A helical minibinder against an HxlR-type protein from Bacillaceae

A tyrosine on one of the target's helices is the landmark of this site, with a glutamate and small hydrophobic residues along the same helix and a proline-bearing loop and acidic strand nearby. The target is an HTH hxlR-type domain-containing protein from Bacillaceae, and the binder has 80 residues. All the complexes are computer models, and every binding outcome is a prediction drawn from them, not a measurement.

Target sequence: MDQKKICPRFEKALKILNHRWNTLLIFQLLDGPQRYSVIKNQLNISSRVLTERLKELETEEIVLRTVIPSTPVVIEYELTEKGYALAPVLKAIEQWSSEWVAITEK

Starting binder: SLVEELIRRLERFVRRLVKRQGSENAETLAEAVFGARANKVARLYREAGEDELAERLKKYIMRAAKRLIREIEREARRAQ

A model of the two together, with the target as the first chain:
Amino acid sequence: MDQKKICPRFEKALKILNHRWNTLLIFQLLDGPQRYSVIKNQLNISSRVLTERLKELETEEIVLRTVIPSTPVVIEYELTEKGYALAPVLKAIEQWSSEWVAITEK
Amino acid sequence: SLVEELIRRLERFVRRLVKRQGSENAETLAEAVFGARANKVARLYREAGEDELAERLKKYIMRAAKRLIREIEREARRAQ
């Protein structure tokens, strides 16, 4: 039985996008720069998980943490150029899900 | 003006993305990039009590996005 070969770059991209919260964070940030508390409340995600996921996305250069020197200091998270390059991918997922995914909630 | 400078910066940003991603993605990329900044501008003006101006600026920025999309798509057709 022949095994299908998967490109290592594609596999790495899938590992980033398959994390429980990574794709949802990127999708949330398509709306523009947001403070930590806004992201946390919108996604109903724990602080520990949010902090971990934001650090990973910063390391991958998908998210940028910006310190705005106002009074008080404001910290915002936003997508980088690499992050915005994912917008067509997320739109395709959203479109596919609206046509094909059924919601059976209990 | 500051808004026109913002729009020119956003246009350059979208064009860099399109160069790498392809012109077929122009609408999605422009709507995402311009939309994100339009939302921030509108939020800042609403927080200052300028709700009507916030909506006008948001629309102005998004009209620039639509113009850019048409320009990129036209350029792509001319290049085949």
């Amino acid at each position: 039985m022949d095994q299908k070969k998967i490109c290592p770059r594609f596999e790495k991209a899938l590992k980033i996008l398959n994390h429980r919260w990574n794709t949802l964070l990127i999708f949330q940030l398509l709306d523009g720069p947001q403070r930590y508390s806004v992201i946390k409340n919108q996604l109903n995600i724990s602080s520990r998980v949010l902090t971990e996921r934001l650090k990973e996305l910063e390391t991958e250069e998908i998210v940028l943490r910006t310190v705005i020197p106002s009074t008080p200091v404001v910290i915002e998270y936003e997508l980088t150029e690499k992050g915005y390059a994912l917008a067509p991918v997320l739109k395709a997922i959203e479109q596919w899900s609206s046509e094909w995914v059924a919601i059976t909630e209990k | 003006s500051l808004v026109e400078e913002l729009i020119r910066r956003l246009e350059r940003f979208v064009r860099r993305l399109v160069k790498r991603q392809g012109s077929e993605n122009a609408e999605t990329l422009a709507e995402a990039v311009f939309g994100a900044r339009a939302n921030k501008v509108a939020r800042l003006y609403r927080e200052a009590g300028e709700d009507e101006l916030a909506e006008r600026l948001k629309k102005y920025i998004m009209r620039a996005a639509k113009r850019l999309i048409r320009e990129i798509e036209r350029e792509a057709r001319r290049a085949q």

The binder's first helix lies against the target's Glu81 and Ala85. Its second runs from the target's Pro88 and Lys91, across that tyrosine, Tyr84, to the Asp31–Pro33 loop and the strand residues Glu76 and Glu78. Each round mutates the best design so far, called the reference, and is judged against it.

The opening round tests K40Y, and predicted affinity is higher than for the starting design. The binder's Lys40, on the second helix, lies against the target's Pro33 and forms a salt bridge with Glu76. Tyrosine gives up the bridge but keeps the proline contact, and its flat ring probably makes the better partner for proline. K40Y enters the reference.

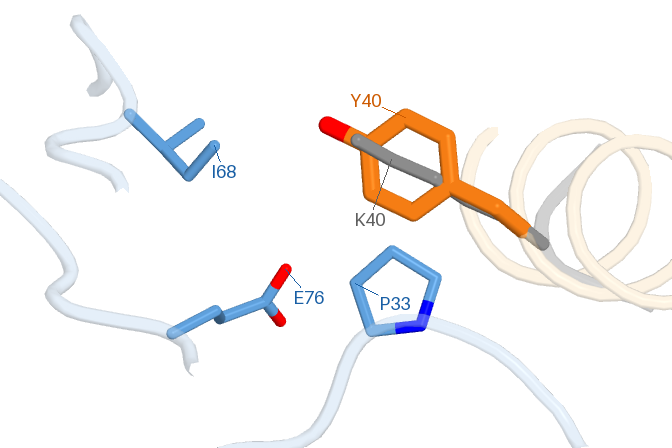
K40Y beside the target's Pro33, Ile68 and Glu76, with the old side chain gray, the new one orange and target residues blue. Throughout, dashed lines are the polar contacts of just the one model drawn; the text follows the consensus of the predictions, so the two can differ.

With N25I+R43Y installed, the design is predicted to be a far inferior binder. In the reference, Asn25 rests on the target's Pro88, while Arg43, though close to the like-charged target Arg35, pairs with Glu76 and hydrogen-bonds to the Pro33 backbone. The variant cannot be placed reliably on the target, and neither mutation can be singled out as the cause.

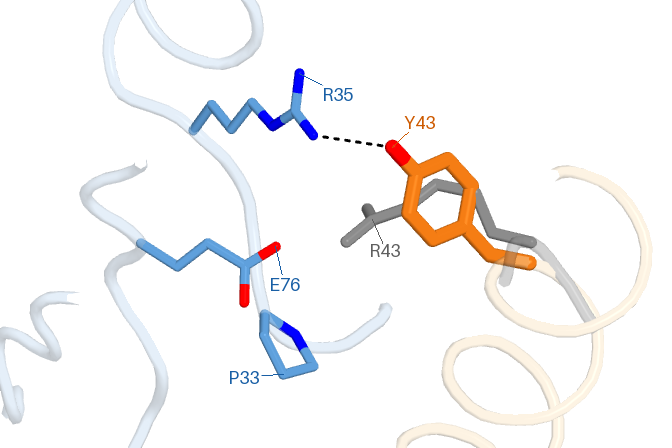
R43Y with the target's Pro33, Arg35 and Glu76.

The V33W variant's affinity is estimated to be far lower than the reference's. Valine and tryptophan at this second-helix position both lie against the target's Tyr84, so the contacts alone do not explain the drop. The indole may simply be too bulky for the space.

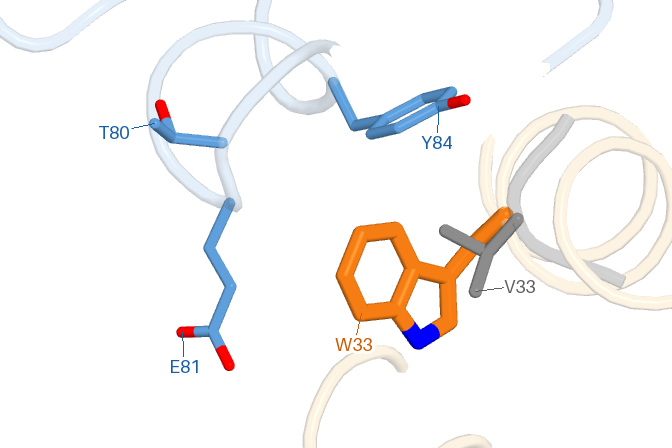
V33W with the target's Thr80, Glu81 and Tyr84.

After F13L, the binder is predicted to hold the target more tightly. Phe13, on the first helix, touches the target's Glu81 and Tyr84. Leucine keeps only Glu81, and the binder's Ala32 also loses touch with Tyr84. Lost contacts hardly explain a gain, though a smaller, more flexible side chain may sit more comfortably here. F13L is carried forward.

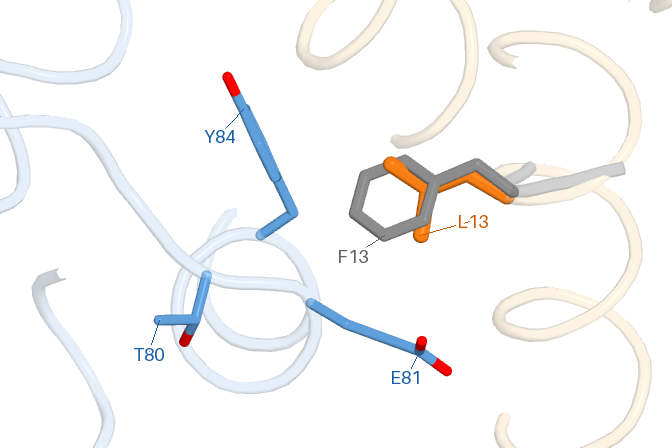
F13L with the target's Thr80, Glu81 and Tyr84.

When V33A is introduced, the modelled complex is weaker. Alanine scarcely reaches the target's Tyr84, and although the binder's Leu17 now meets that ring, Tyr40 loses the packing against Glu76 that it has in the current reference. Taken with the tryptophan result, this suggests that position 33 needs a medium-sized hydrophobic side chain.

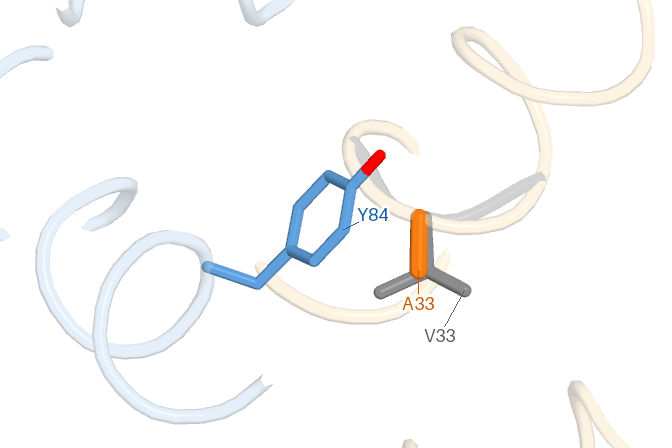
V33A next to the target's Tyr84.

The T28D variant is expected to keep about the reference's affinity. The binder's Thr28 lies across the target's Ala87, Pro88 and Lys91, and aspartate retains the latter two. A negative charge near lysine looks attractive, but no salt bridge appears, and threonine stays.

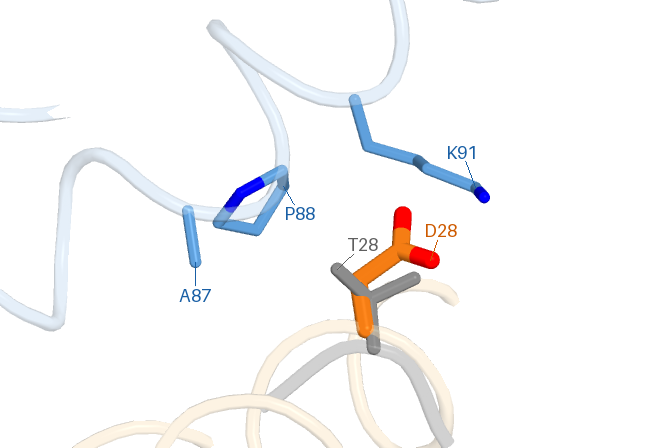
T28D with the target's Ala87, Pro88 and Lys91.

For variant R37F, predicted affinity is far lower. The binder's Arg37 forms a salt bridge with the target's Glu78, and with phenylalanine there the model finds no dependable binding mode. A nonpolar ring offers a carboxylate neither charge nor a hydrogen bond, which is the likely problem.

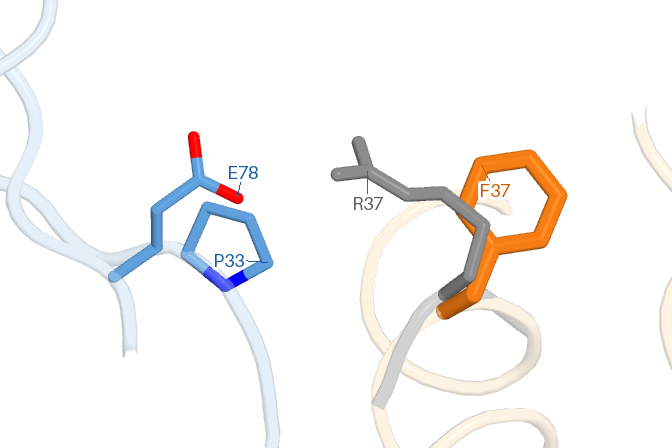
R37F, laid onto the earlier design's pose, with the target's Pro33 and Glu78.

With A36S installed, the design is predicted to be a roughly equivalent binder. Ala36 sits against the target's Tyr84, and serine keeps that contact while adding hydrogen bonds to Tyr84 and the Gly32 backbone. These may only repay the cost of taking a hydroxyl out of water. The reference is unchanged.

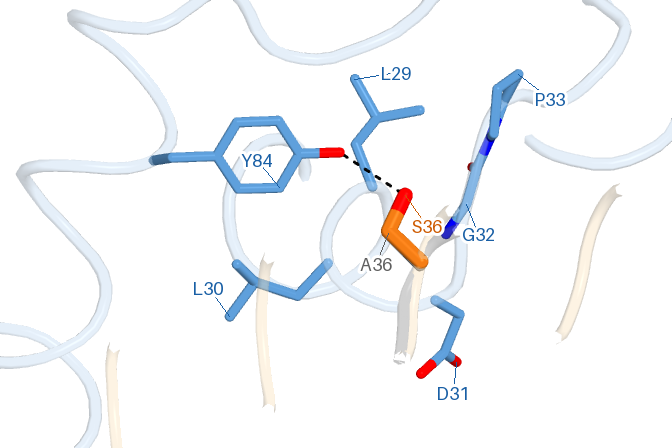
A36S among the target's Leu29, Leu30, Asp31, Gly32, Pro33 and Tyr84.

The L13N variant's affinity is estimated to be lower than the reference's. Leucine packs against the target's Glu81, whereas asparagine only grazes it, and farther off the binder's Tyr40 loses its hydrogen bond and packing with Glu76. Position 13 seems to need enough nonpolar surface to lie along the glutamate side chain.

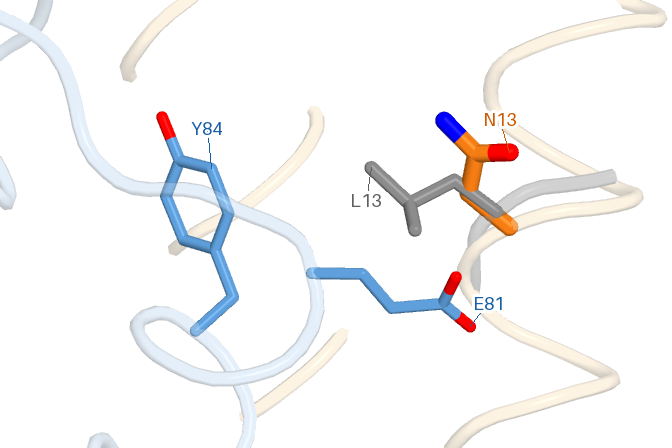
L13N with the target's Glu81 and Tyr84.

After A36G+E47Y, the binder is predicted to grip the target more tightly. Where Ala36 presses on the target's Tyr84, glycine only brushes that ring and residues Leu30 to Pro33. The binder's Ala32 regains Tyr84, and Asn39 trades its hydrogen bond to the Asp31 backbone for packing and hydrogen bonding with that residue's side chain. Position 47 makes no lasting target contact before or after. Removing a methyl group may let the helix settle differently, but the mutations are not tested apart, so neither can take the credit. Both join the reference.

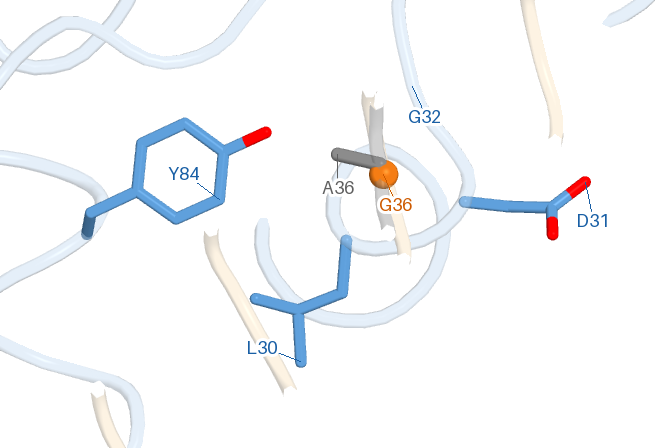
A36G with the target's Leu30, Asp31, Gly32 and Tyr84.

When T28I is introduced, the modelled complex is essentially no different in strength. Isoleucine covers the target's Ala87, Pro88 and Lys91 just as threonine does. With aspartate also tolerated, this looks like a permissive edge of the interface, and threonine is retained.

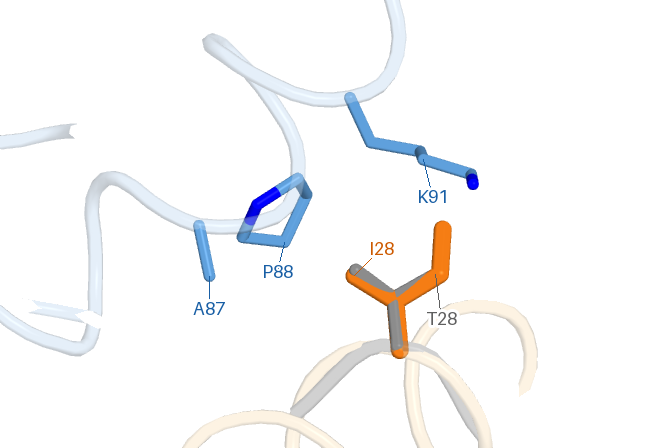
T28I with the target's Ala87, Pro88 and Lys91.

The R37Y+Y40R variant is expected to lose affinity. Tyr37 replaces the salt bridge to the target's Glu78 with a hydrogen bond and packs against Pro33 and Tyr84. Arg40 keeps Pro33 and forms a salt bridge with Glu76 in place of tyrosine's packing and hydrogen bond, while the binder's Ala32 leaves Tyr84. The ring and the charge apparently work better in their previous places, though the two effects cannot be separated.

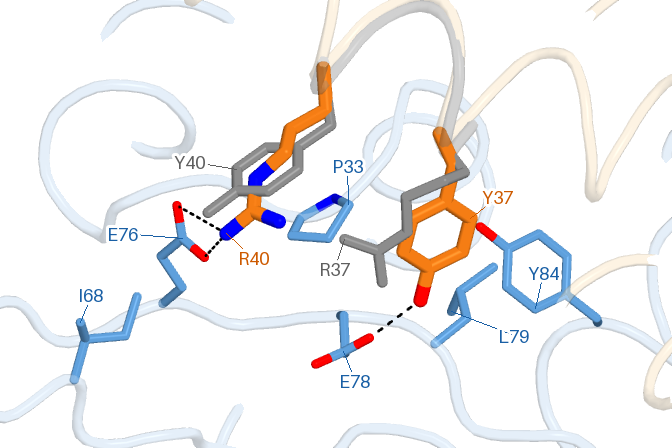
R37Y+Y40R with the target's Pro33, Ile68, Glu76, Glu78, Leu79 and Tyr84.

For variant N25L+Y40H, predicted affinity is lower. Leu25 rests on the target's Pro88 as asparagine does, and His40 reproduces tyrosine's contacts with Pro33 and Glu76, hydrogen bond included. The binder's Arg37 picks up Pro33 and Thr28 loses Ala87. Such modest shifts do not clearly account for the loss or assign it to either mutation.

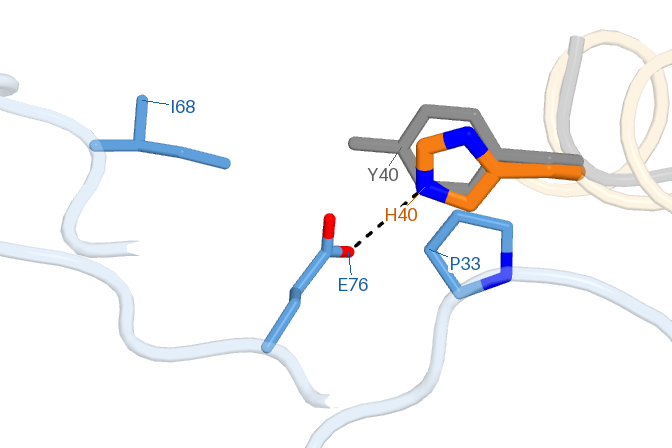
Y40H with the target's Pro33, Ile68 and Glu76.

With R16W installed, the design is predicted to be an inferior binder. Arg16, on the first helix, both lies along the target's Glu81 and forms a salt bridge with it. Tryptophan hardly meets the glutamate, and the binder's Leu17 loses it too. The arginine's charge and reach probably help hold this helix in place.

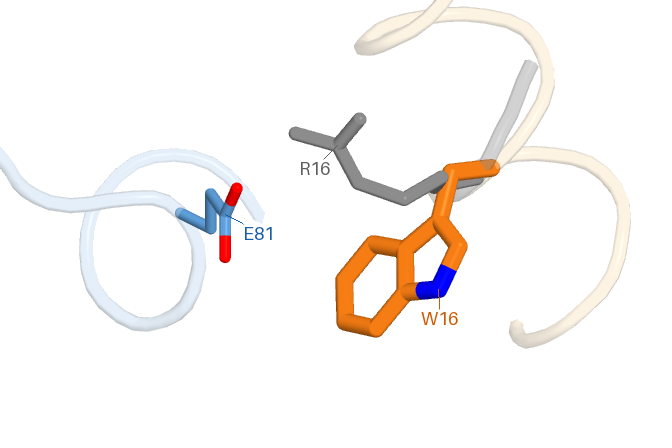
R16W next to the target's Glu81.

The L17Q+Y40F variant's affinity is estimated to be far lower than the reference's, and no trustworthy pose emerges. Glutamine puts a polar group where Leu17 packs against the target's Glu81 and Ala85. Phenylalanine removes the hydroxyl through which Tyr40 bonds to Glu76. Either change, or both, could be responsible.

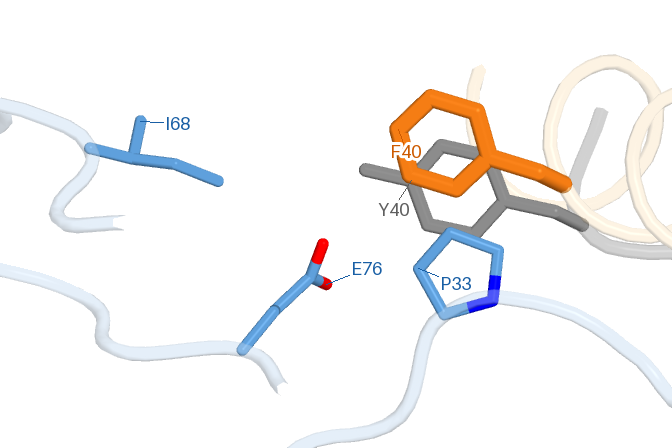
Y40F with the target's Pro33, Ile68 and Glu76.

After R43I, the binder is predicted to hold on far more loosely. In the current reference, Arg43 forms a salt bridge with the target's Asp31 and hydrogen-bonds to the backbone of Asp31 and Pro33. Isoleucine makes no persistent contact, and the binder's Asn39 loses Asp31 as well. A new contact between Leu17 and the target's Tyr84 evidently cannot make up for releasing the loop.

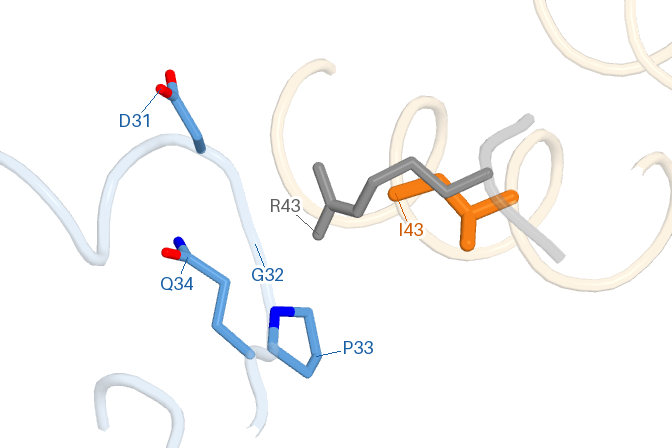
R43I with the target's Asp31, Gly32, Pro33 and Gln34.

When Q21M+T28I is introduced, the modelled complex is about as tight as before. Met21, on the first helix, gives up glutamine's hydrogen bond to the target's Ala85 backbone, but still packs against Ala85 and extends to Pro88. Ile28 again matches threonine's contacts. Since T28I alone is neutral, extra packing at position 21 may roughly offset the lost bond. Neither mutation is kept.

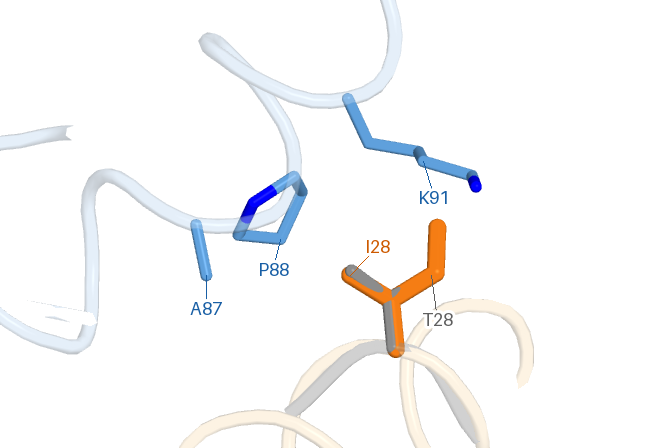
T28I, from the double mutant, with the target's Ala87, Pro88 and Lys91.

The L13R variant is expected to retain roughly the reference's affinity. Arginine packs against the target's Glu81 as leucine does, presumably through its aliphatic stem, and adds a salt bridge. That may be worth little when the binder's Arg16 already pairs with the same glutamate. Leucine stays.

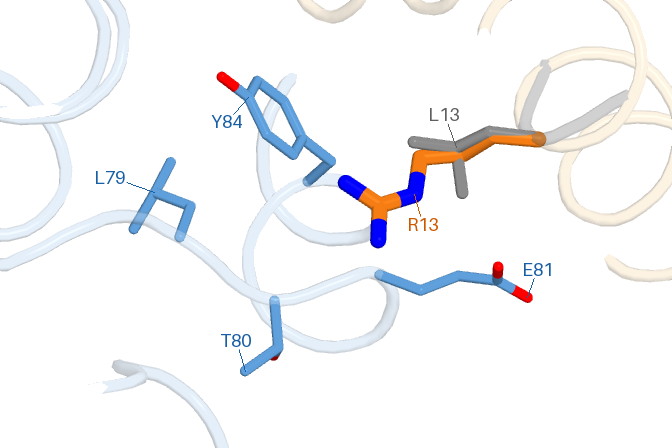
L13R with the target's Leu79, Thr80, Glu81 and Tyr84.

For variant R43H, predicted affinity is lower. Histidine keeps none of arginine's bonds to the target's Asp31 and Pro33, and the binder's Asn39 again lets go of Asp31. The drop is smaller than with isoleucine, but polarity alone seems no substitute for arginine's length and charge.

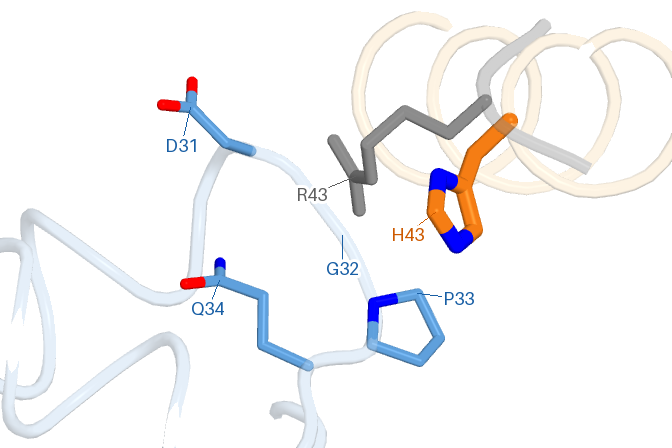
R43H with the target's Asp31, Gly32, Pro33 and Gln34.

The best design overall carries F13L+A36G+K40Y+E47Y. It is predicted to bind far better than the starting design, and its interface is modelled with confidence.

Final binder: SLVEELIRRLERLVRRLVKRQGSENAETLAEAVFGGRANYVARLYRYAGEDELAERLKKYIMRAAKRLIREIEREARRAQ

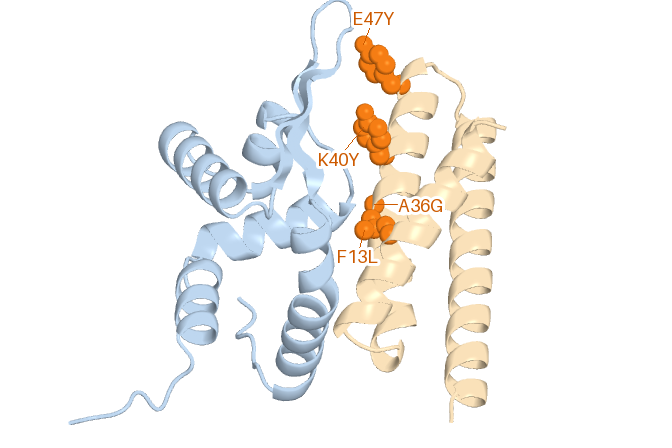
The whole final complex, with the target pale blue, the binder pale orange and the side chains that differ from the start as orange spheres.

For this target, the predictions favor a binder that meets the acidic residues with arginines: Arg16 to the target's Glu81, Arg37 to Glu78, and Arg43 to Asp31 and the neighbouring loop backbone. Every variant that replaces one of them fares worse. At binder position 40 they favor tyrosine, which covers the target's Pro33 and hydrogen-bonds to Glu76.

Against the target's helix they favor moderately sized packing groups: valine at binder position 33 on Tyr84, and leucine or arginine at 13 on Glu81. Leu17 is worth keeping, although it is never changed alone, and glycine at 36 is supported only together with Tyr47. Position 28, and probably 21, leaves room for choice. The things to avoid are large rings at 13 and 33, side chains too short to make contact at those positions, and the assumption that an extra hydrogen bond or salt bridge must raise predicted affinity.